# Reading a nanobody interface with a DUF2384 protein

## The starting design

The starting design is a nanobody (VHH) set against a bacterial DUF2384 domain-containing protein. All structures and binding effects described here are computed, and none has been measured in an experiment.

Target sequence: MANIDVPASAFTDTAEFIDTARKGVAGKVVKQAVDVFGQRELFVRLVGVSSANLHRVYQRKALGPTQSEALLDVLRVFSRASTALGGLDVAREWLDTPLPALGGERPLELCDTFGGRRLVRDAIARIEYGEFP

Starting nanobody: QVQLVESGGGLVQAGGSLRLSCAASGYTSHILGMGWYRQAPGKERELVAGIRFARGRKYYADSVKGRFTISRDNAKNTVYLQMNSLKPEDTAVYYCAALTWDGGKFDYWGQGTQVTVSS

Here is the predicted structure of the unmutated complex.
Amino acid sequence: MANIDVPASAFTDTAEFIDTARKGVAGKVVKQAVDVFGQRELFVRLVGVSSANLHRVYQRKALGPTQSEALLDVLRVFSRASTALGGLDVAREWLDTPLPALGGERPLELCDTFGGRRLVRDAIARIEYGEFP
Amino acid sequence: QVQLVESGGGLVQAGGSLRLSCAASGYTSHILGMGWYRQAPGKERELVAGIRFARGRKYYADSVKGRFTISRDNAKNTVYLQMNSLKPEDTAVYYCAALTWDGGKFDYWGQGTQVTVSS
Repeated sequence: MANIDVPASAFTDTAEFIDTARKGVAGKVVKQAVDVFGQRELFVRLVGVSSANLHRVYQRKALGPTQSEALLDVLRVFSRASTALGGLDVAREWLDTPLPALGGERPLELCDTFGGRRLVRDAIARIEYGEFP
Repeated sequence: QVQLVESGGGLVQAGGSLRLSCAASGYTSHILGMGWYRQAPGKERELVAGIRFARGRKYYADSVKGRFTISRDNAKNTVYLQMNSLKPEDTAVYYCAALTWDGGKFDYWGQGTQVTVSS
């Protein structure tokens, strides 16, 4: 994403993803993600802080490895959605739309957990490879 | 809601050509691609050709490769199926279908247009 300070290689190279997560993603990346995608409450749940304390996370030099991995994984899902849907604006709308394929859940609401992100990846794969490649 | 309207079907002699059109209207921002199915009497519906809008990726069934070309009007949500070198076995009702973001399958269908290829 153009306005998010994470190298694209962290999303495509497993070793780079792991290394980036272990070193810790800067807290400002959380702010950038909220500014790009909205839905502040997703990131509150993702990083595991109170809503009142999310701004303190923005100021951290590095998130812990677990928080960093979760944030990178969400961004990887969102990047894949943007590619599959043909753009960031369409992806933002899709992420916030209740889908019958997800039992009426919004993809964005599922992205705070690993299991939820797996369900969202399945939905993206259906868009990518459903009726024809 | 998305509505699909096909046109361009008809009767043509073997070896001839037809061009089918499908215009999408309504909430078309959610359409990721469009395709053409056909169904002959007593046979299963068959995906003939498709186009994905984001990258322009195209699909053709083996039975029509090299004879049929799918294209899209970039200014509209309209797709075309140029059918050349038509054979009697291409005789079928041709249905336009739209792929939307909900599940990666064709969720909207036109009413169909008859194509008849005589010997």

Residues are numbered sequentially along each chain, without an antibody numbering scheme.

The nanobody covers two parts of the target. Trp101 of its CDR3 loop lies on a mostly helical patch formed by target Leu85, Val90, Glu93, Trp94 and Thr97. At the end of the target chain, Phe132 is surrounded by binder Leu47, Arg52, Tyr59 and Phe106, while target Glu131 hydrogen-bonds with binder Tyr37 and Gly104.

## Step 1: Gly103Ser

Once Gly103Ser is introduced, the predicted interaction stays about the same. This CDR3 glycine only grazes target Arg126, and serine adds an equally faint contact with target Ala101. The starting design is kept.

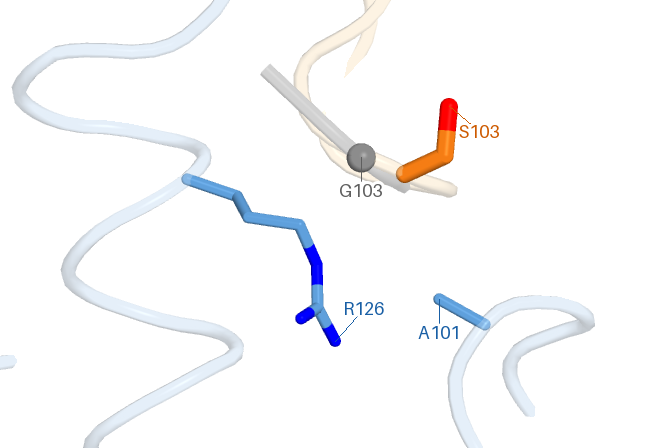
Gly103Ser beside target Ala101 and Arg126, with the old side chain in gray, the new one in orange and target residues in blue. These views use one predicted model apiece and draw its polar contacts as dashes; only those that persist from model to model count as bonds in the text.

## Step 2: Phe106Leu

What Phe106Leu does to predicted binding, relative to the starting design, is improve it. The CDR3 phenylalanine rests against target Glu131 and Phe132, whereas leucine keeps only Glu131. Binder Arg52 meanwhile gains a hydrogen bond to the backbone of that glutamate, so in this pose the smaller side chain may let the target's tail settle against CDR2. Leu106 is carried forward.

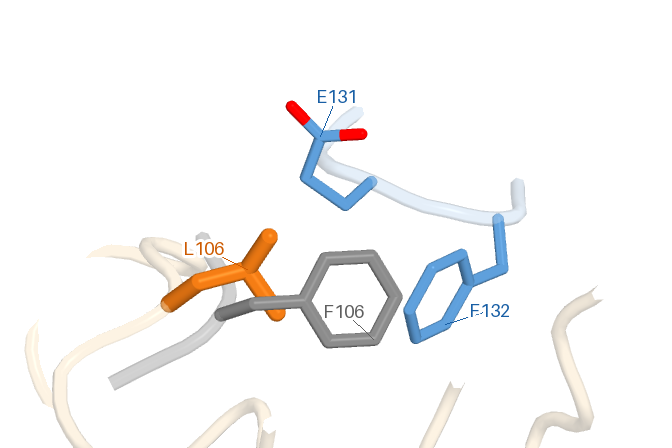
Phe106Leu with target Glu131 and Phe132.

## Step 3: Ala54Thr and Arg55Trp

Following Ala54Thr and Arg55Trp, the nanobody is expected to bind about as tightly as the best design so far. In CDR2, Ala54 just reaches target Gly86, and Arg55 has no consistent partner. Threonine skims target residues Thr83 through Gly86, and tryptophan brushes Thr83. The added bulk finds no firm contact, and neither substitution is kept.

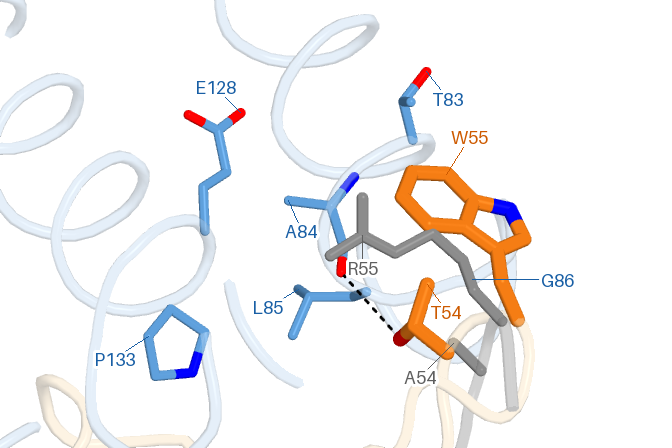
Ala54Thr and Arg55Trp with target Thr83 through Gly86, Glu128 and Pro133.

## Step 4: Leu106Glu

For Leu106Glu, the computed verdict on binding is strongly unfavorable. Leucine in CDR3 lies against target Glu131, but the variant cannot be placed reliably on the target, so its contacts are unknown. Putting a carboxylate beside another carboxylate plausibly trades packing for repulsion. Leu106 stays.

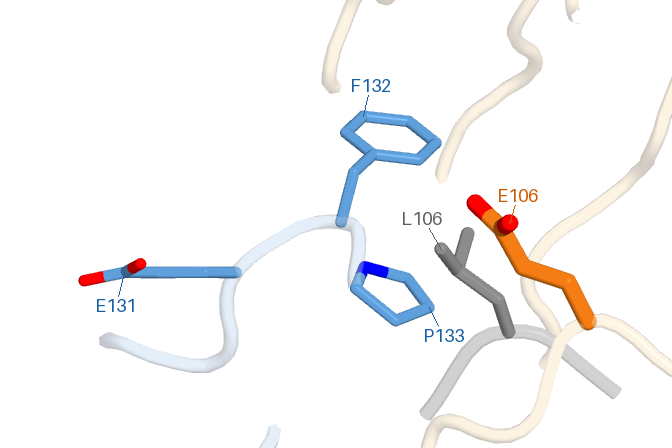
Leu106Glu with target Glu131, Phe132 and Pro133.

## Step 5: Arg52Asn and Asp102Ala

Arg52Asn with Asp102Ala is predicted to make a far worse binder. Beforehand, Arg52 in CDR2 hydrogen-bonds to the backbone of target Ile127, Glu131 and Phe132. Asp102 in CDR3 sits against target Pro100 and Ala101, bonding to the latter's backbone.

The variant has no dependable bound arrangement. Asparagine may be too short to span arginine's partners, but the two substitutions arrive together and the blame cannot be divided. Both are discarded.

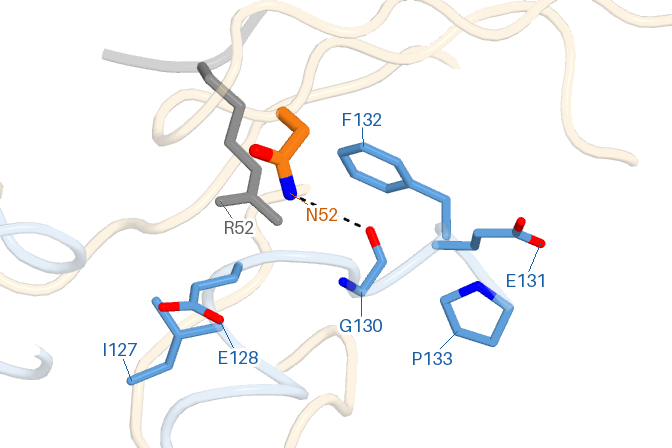
Arg52Asn with target Ile127, Glu128 and Gly130 through Pro133.

## Step 6: Asp102Lys

Asp102Lys seems to enhance modelled affinity greatly. The CDR3 lysine itself does little at the interface: it gives up aspartate's contacts with target Ala101 and only grazes target Pro100.

The whole nanobody shifts, however. Binder Tyr27 gains a hydrogen bond to target Glu93, binder Arg52 reaches the backbone of target Arg126, and binder Tyr37 switches from target Glu131 to the backbone of Pro133. Binder Trp101 loses its backbone bond to target Trp94, and binder Leu106 leaves target Glu131. The benefit probably comes from this new seating, which shows that a substitution can matter well beyond its own contacts. Lys102 is carried forward with Leu106.

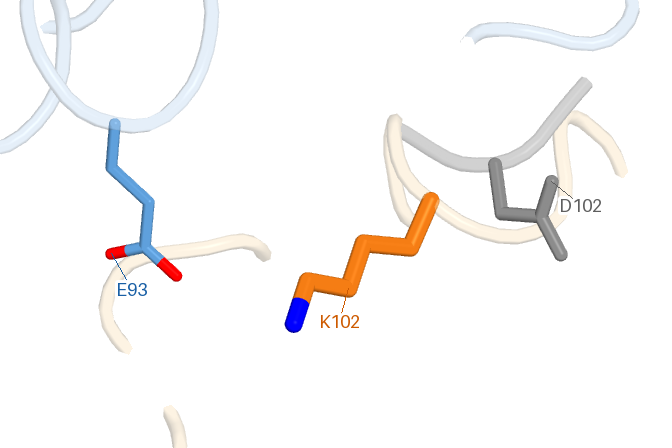
Asp102Lys with target Glu93, the old binder laid onto the new pose.

## Step 7: Trp101Lys

Once Trp101Lys is introduced, the predicted interaction weakens sharply. The CDR3 tryptophan covers target Leu85, Glu93, Trp94, Thr97 and Leu99, while the lysine variant finds no trustworthy placement. A flexible, charged chain is probably a poor substitute for a ring on this largely hydrophobic patch, even with a glutamate nearby. Trp101 is retained.

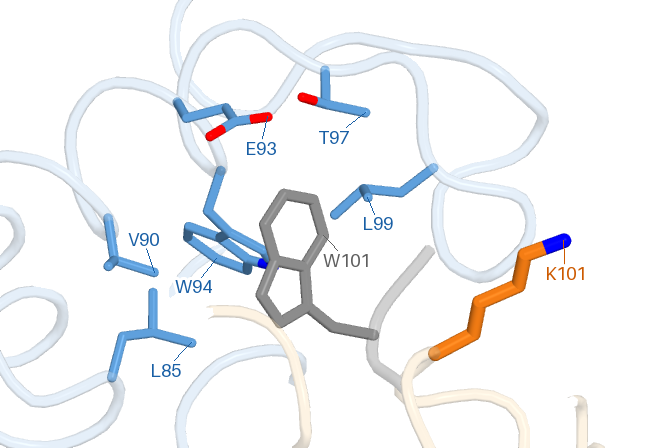
Trp101Lys laid onto the earlier design's pose, with target Leu85, Val90, Glu93, Trp94, Thr97 and Leu99.

## Step 8: His30Arg and Arg55Ser

What His30Arg and Arg55Ser together do to predicted binding is reduce it greatly. In CDR1, histidine's hydrogen bond and packing with target Glu93 give way to an arginine salt bridge. In CDR2, serine scarcely reaches target Glu128 and Tyr129, where Arg55 rests in the best design so far. Binder Tyr27 also loses its bond to target Glu93, and binder Ala54 comes off target Ile127.

A new salt bridge thus does not guarantee a gain, although this step cannot say which substitution does the harm. The pair is dropped.

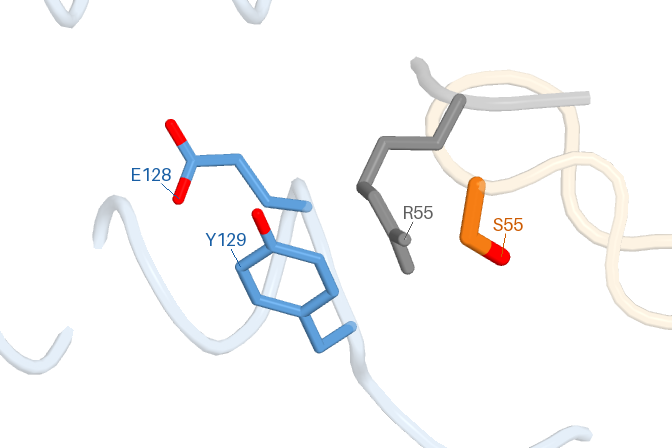
Arg55Ser with target Glu128 and Tyr129.

## Step 9: Leu106Phe

Following Leu106Phe, the nanobody is expected to bind about as tightly as the best design so far. Either CDR3 side chain now lies against target Phe132 and Pro133. With phenylalanine, binder Tyr59 loses contacts with target Gly130 and Glu131, and binder Leu99 leaves target Pro133, at no evident cost. Leucine's earlier advantage apparently depends on the pose. Leu106 remains in place.

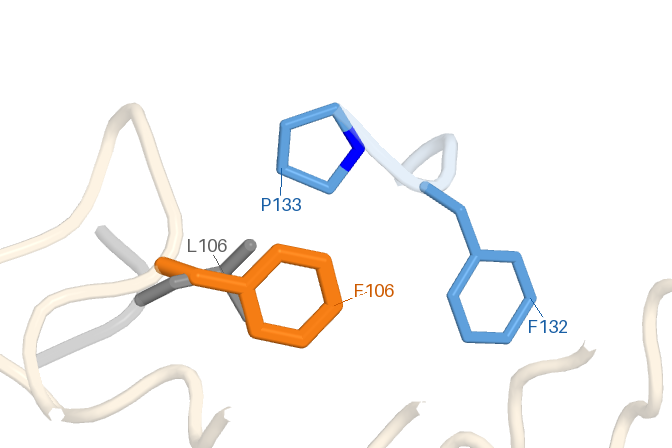
Leu106Phe with target Phe132 and Pro133.

## Step 10: Arg52Ile

For Arg52Ile, the computed verdict on binding is unfavorable. The CDR2 arginine hydrogen-bonds to the backbone of target Arg126, Ile127, Gly130 and Glu131. Isoleucine preserves the packing against target Gly130 and Phe132, but its side chain has no hydrogen-bond donor, which likely explains the decline. Binder His30 and Ala54 also lose their holds on target Glu93 and Ile127, respectively. Arg52 stays.

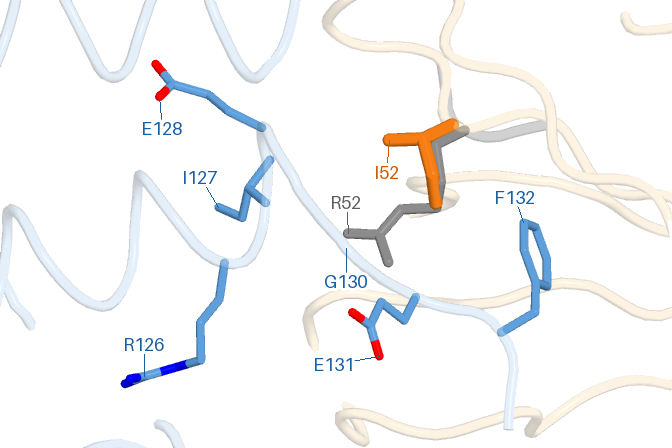
Arg52Ile with target Arg126 through Glu128 and Gly130 through Phe132.

## Step 11: Gly33Glu

Gly33Glu is predicted to make a much worse binder. The CDR1 glycine hardly meets target Phe132, whereas glutamate presses against it and bonds to its backbone. Yet binder Arg52 loses its own packing on Phe132 and its bond to target Glu131, and binder Tyr27 lets go of target Glu93. The new side chain seems to crowd out more useful interactions, and Gly33 is kept.

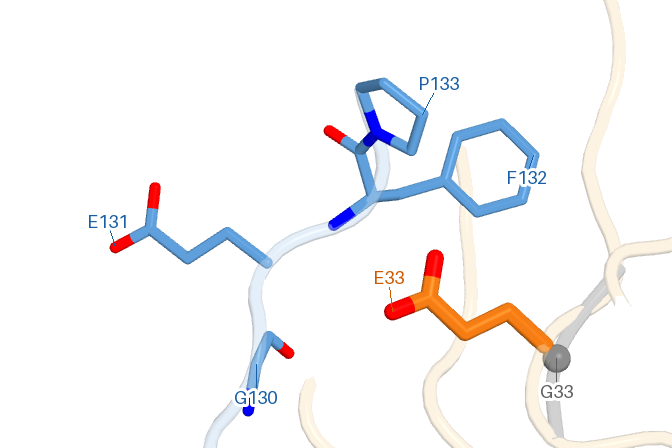
Gly33Glu with target Gly130 through Pro133.

## Step 12: Trp101Tyr

Trp101Tyr seems to diminish modelled affinity. At this CDR3 position, tyrosine still lies on target Leu85, Trp94 and Thr97, but it loses target Leu99 and hydrogen-bonds to target Glu93 instead of packing against it. Binder His30 loses its contacts with that glutamate. The polar hydroxyl may keep the ring from sitting well in the patch, though the contacts do not establish this. Tyrosine is not adopted.

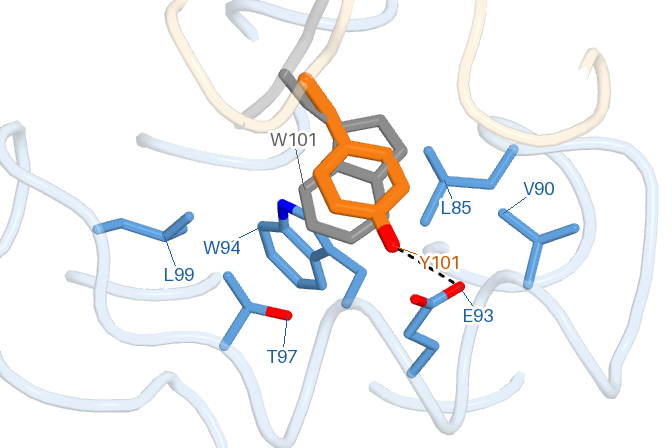
Trp101Tyr with target Leu85, Val90, Glu93, Trp94, Thr97 and Leu99.

## Step 13: Leu32Val and Trp101Phe

Once Leu32Val and Trp101Phe are introduced, the predicted interaction strengthens. Valine in CDR1 keeps leucine's contact with target Ile127. Phenylalanine in CDR3 covers much the same patch as tryptophan, exchanging target Leu99 for Val90 and restoring the backbone hydrogen bond to target Trp94.

Elsewhere, binder Arg55 forms a salt bridge with target Glu128, binder Ala54 moves from target Ile127 to Glu128, and binder Lys102 settles on target Thr97. Binder His30 releases target Glu93, so that same loss is unlikely to explain the tyrosine result by itself. A compact, nonpolar ring may fit the patch better, but its effect cannot be separated from valine's. Both substitutions are carried forward.

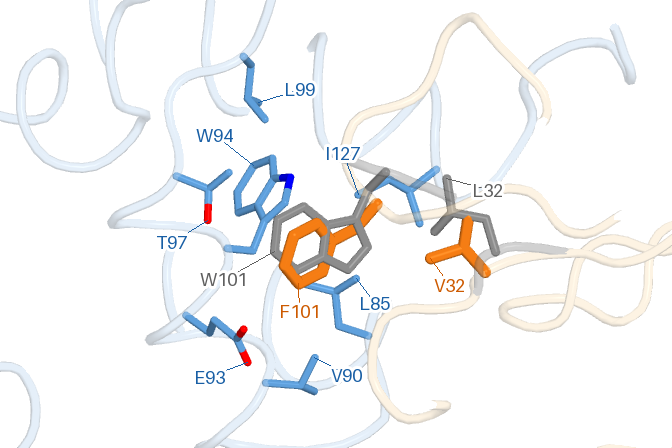
Trp101Phe and Leu32Val with target Leu85, Val90, Glu93, Trp94, Thr97, Leu99 and Ile127.

## Step 14: Arg55Ser

What Arg55Ser does to predicted binding is essentially nothing. The CDR2 arginine's salt bridge with target Glu128 and hydrogen bond to target Tyr129 disappear, but serine bonds to the Glu128 backbone and still rests on Tyr129. Other new contacts, including a salt bridge from binder Arg57 to target Glu131, may compensate. Arg55 is retained.

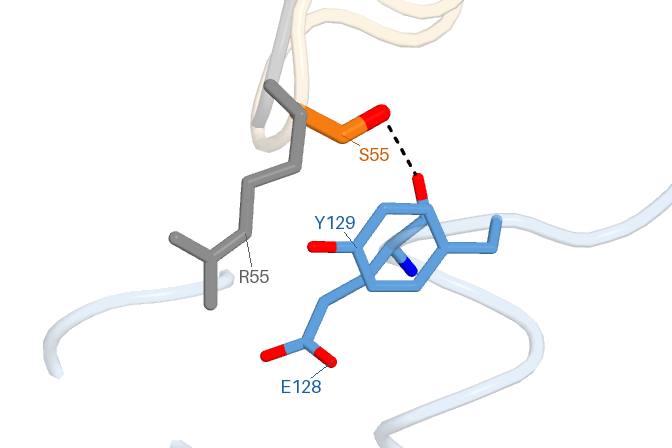
Arg55Ser beside target Glu128 and Tyr129.

## Step 15: His30Arg

Following His30Arg, the nanobody is expected to bind about as tightly as the best design so far. The CDR1 histidine now only brushes target Val90, while arginine lies against target Glu93 and forms a salt bridge. Exposed ion pairs often yield little because both charges must shed water, and that may apply here. His30 stays.

Each substitution from step 8 is therefore neutral alone in this design. Their earlier penalty may reflect either the combination or the different background.

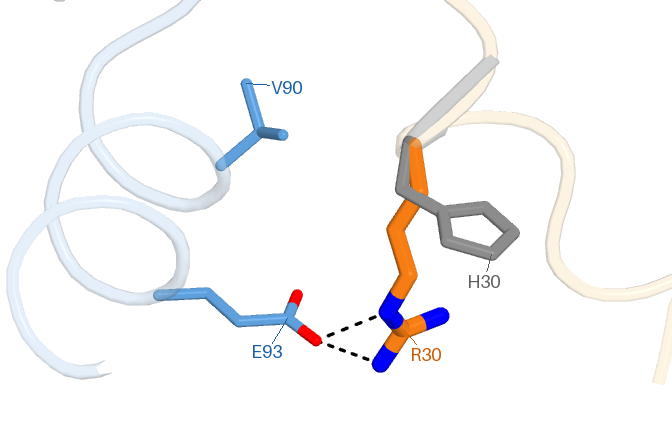
His30Arg with target Val90 and Glu93.

## Step 16: His30Arg and Gly104Leu

For His30Arg with Gly104Leu, the computed verdict on binding is neutral. Arginine in CDR1 again pairs with target Glu93. In CDR3, a glycine that skims target Pro133 becomes a leucine resting on target Arg126, and binder Leu106 gains packing on the target's tail. Against this, binder Val32 leaves target Ile127, and binder Arg55 loses its salt bridge to target Glu128. Gains and losses appear to cancel, and neither substitution is kept.

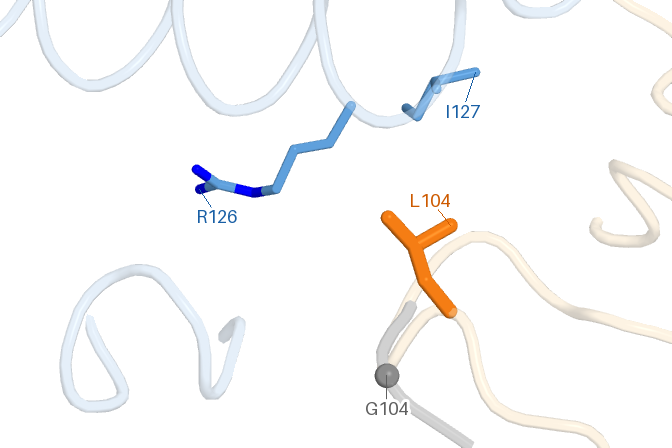
Gly104Leu with target Arg126 and Ile127.

## Step 17: Arg52Tyr

Arg52Tyr is predicted to make a worse binder. The ring in CDR2 lies against target Gly130, Glu131 and Phe132 and keeps a bond to the Glu131 backbone. Arginine's bonds to target Arg126, Ile127 and Gly130 are gone, although binder His30 regains target Glu93. As with isoleucine, packing seems unable to replace the many hydrogen bonds a guanidinium group can donate. Arg52 is kept.

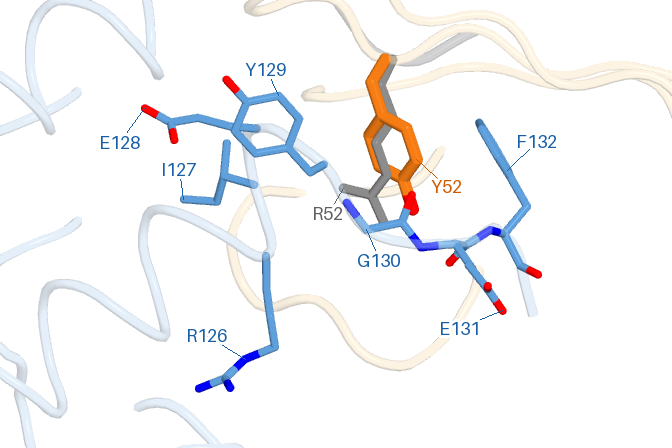
Arg52Tyr with target Arg126 through Phe132.

## The resulting design

The best design overall comes from step 13. It carries Leu32Val, Trp101Phe, Asp102Lys and Phe106Leu, and it is predicted to bind far better than the starting nanobody, with a confidently modelled interface.

Final nanobody: QVQLVESGGGLVQAGGSLRLSCAASGYTSHIVGMGWYRQAPGKERELVAGIRFARGRKYYADSVKGRFTISRDNAKNTVYLQMNSLKPEDTAVYYCAALTFKGGKLDYWGQGTQVTVSS

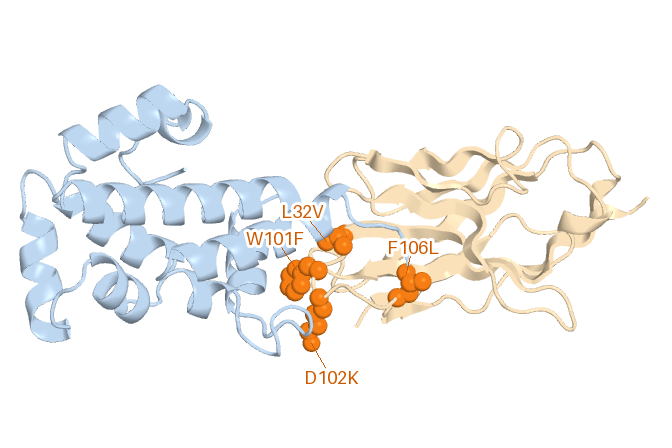
The whole final complex, with the target in pale blue, the binder in pale orange and the side chains that differ from the start as orange spheres.

## What this target wants from a binder

The predictions favor two anchors. One is arginine at binder position 52, bonding to the target backbone between Arg126 and Glu131, while binder Leu47, Tyr59, Tyr37 and Leu99 hold the tail around target Phe132 and Pro133. The other is a hydrophobic aromatic ring at binder position 101, on the patch around target Leu85 and Trp94. Phenylalanine, paired with Val32, does best there, and tryptophan does better than tyrosine or lysine.

Around these anchors, the predictions strongly favor lysine over aspartate at binder position 102, apparently through the overall pose. Position 106 suits a hydrophobic residue, with leucine at least as good as phenylalanine, and position 33 does well as glycine.

The predictions argue against glutamate at binder position 33 or 106, a charge or hydroxyl at 101, and trading Arg52's hydrogen bonds for packing. Salt bridges from binder positions 30 and 55 bring no clear gain, so a new contact has to be judged along with whatever it displaces.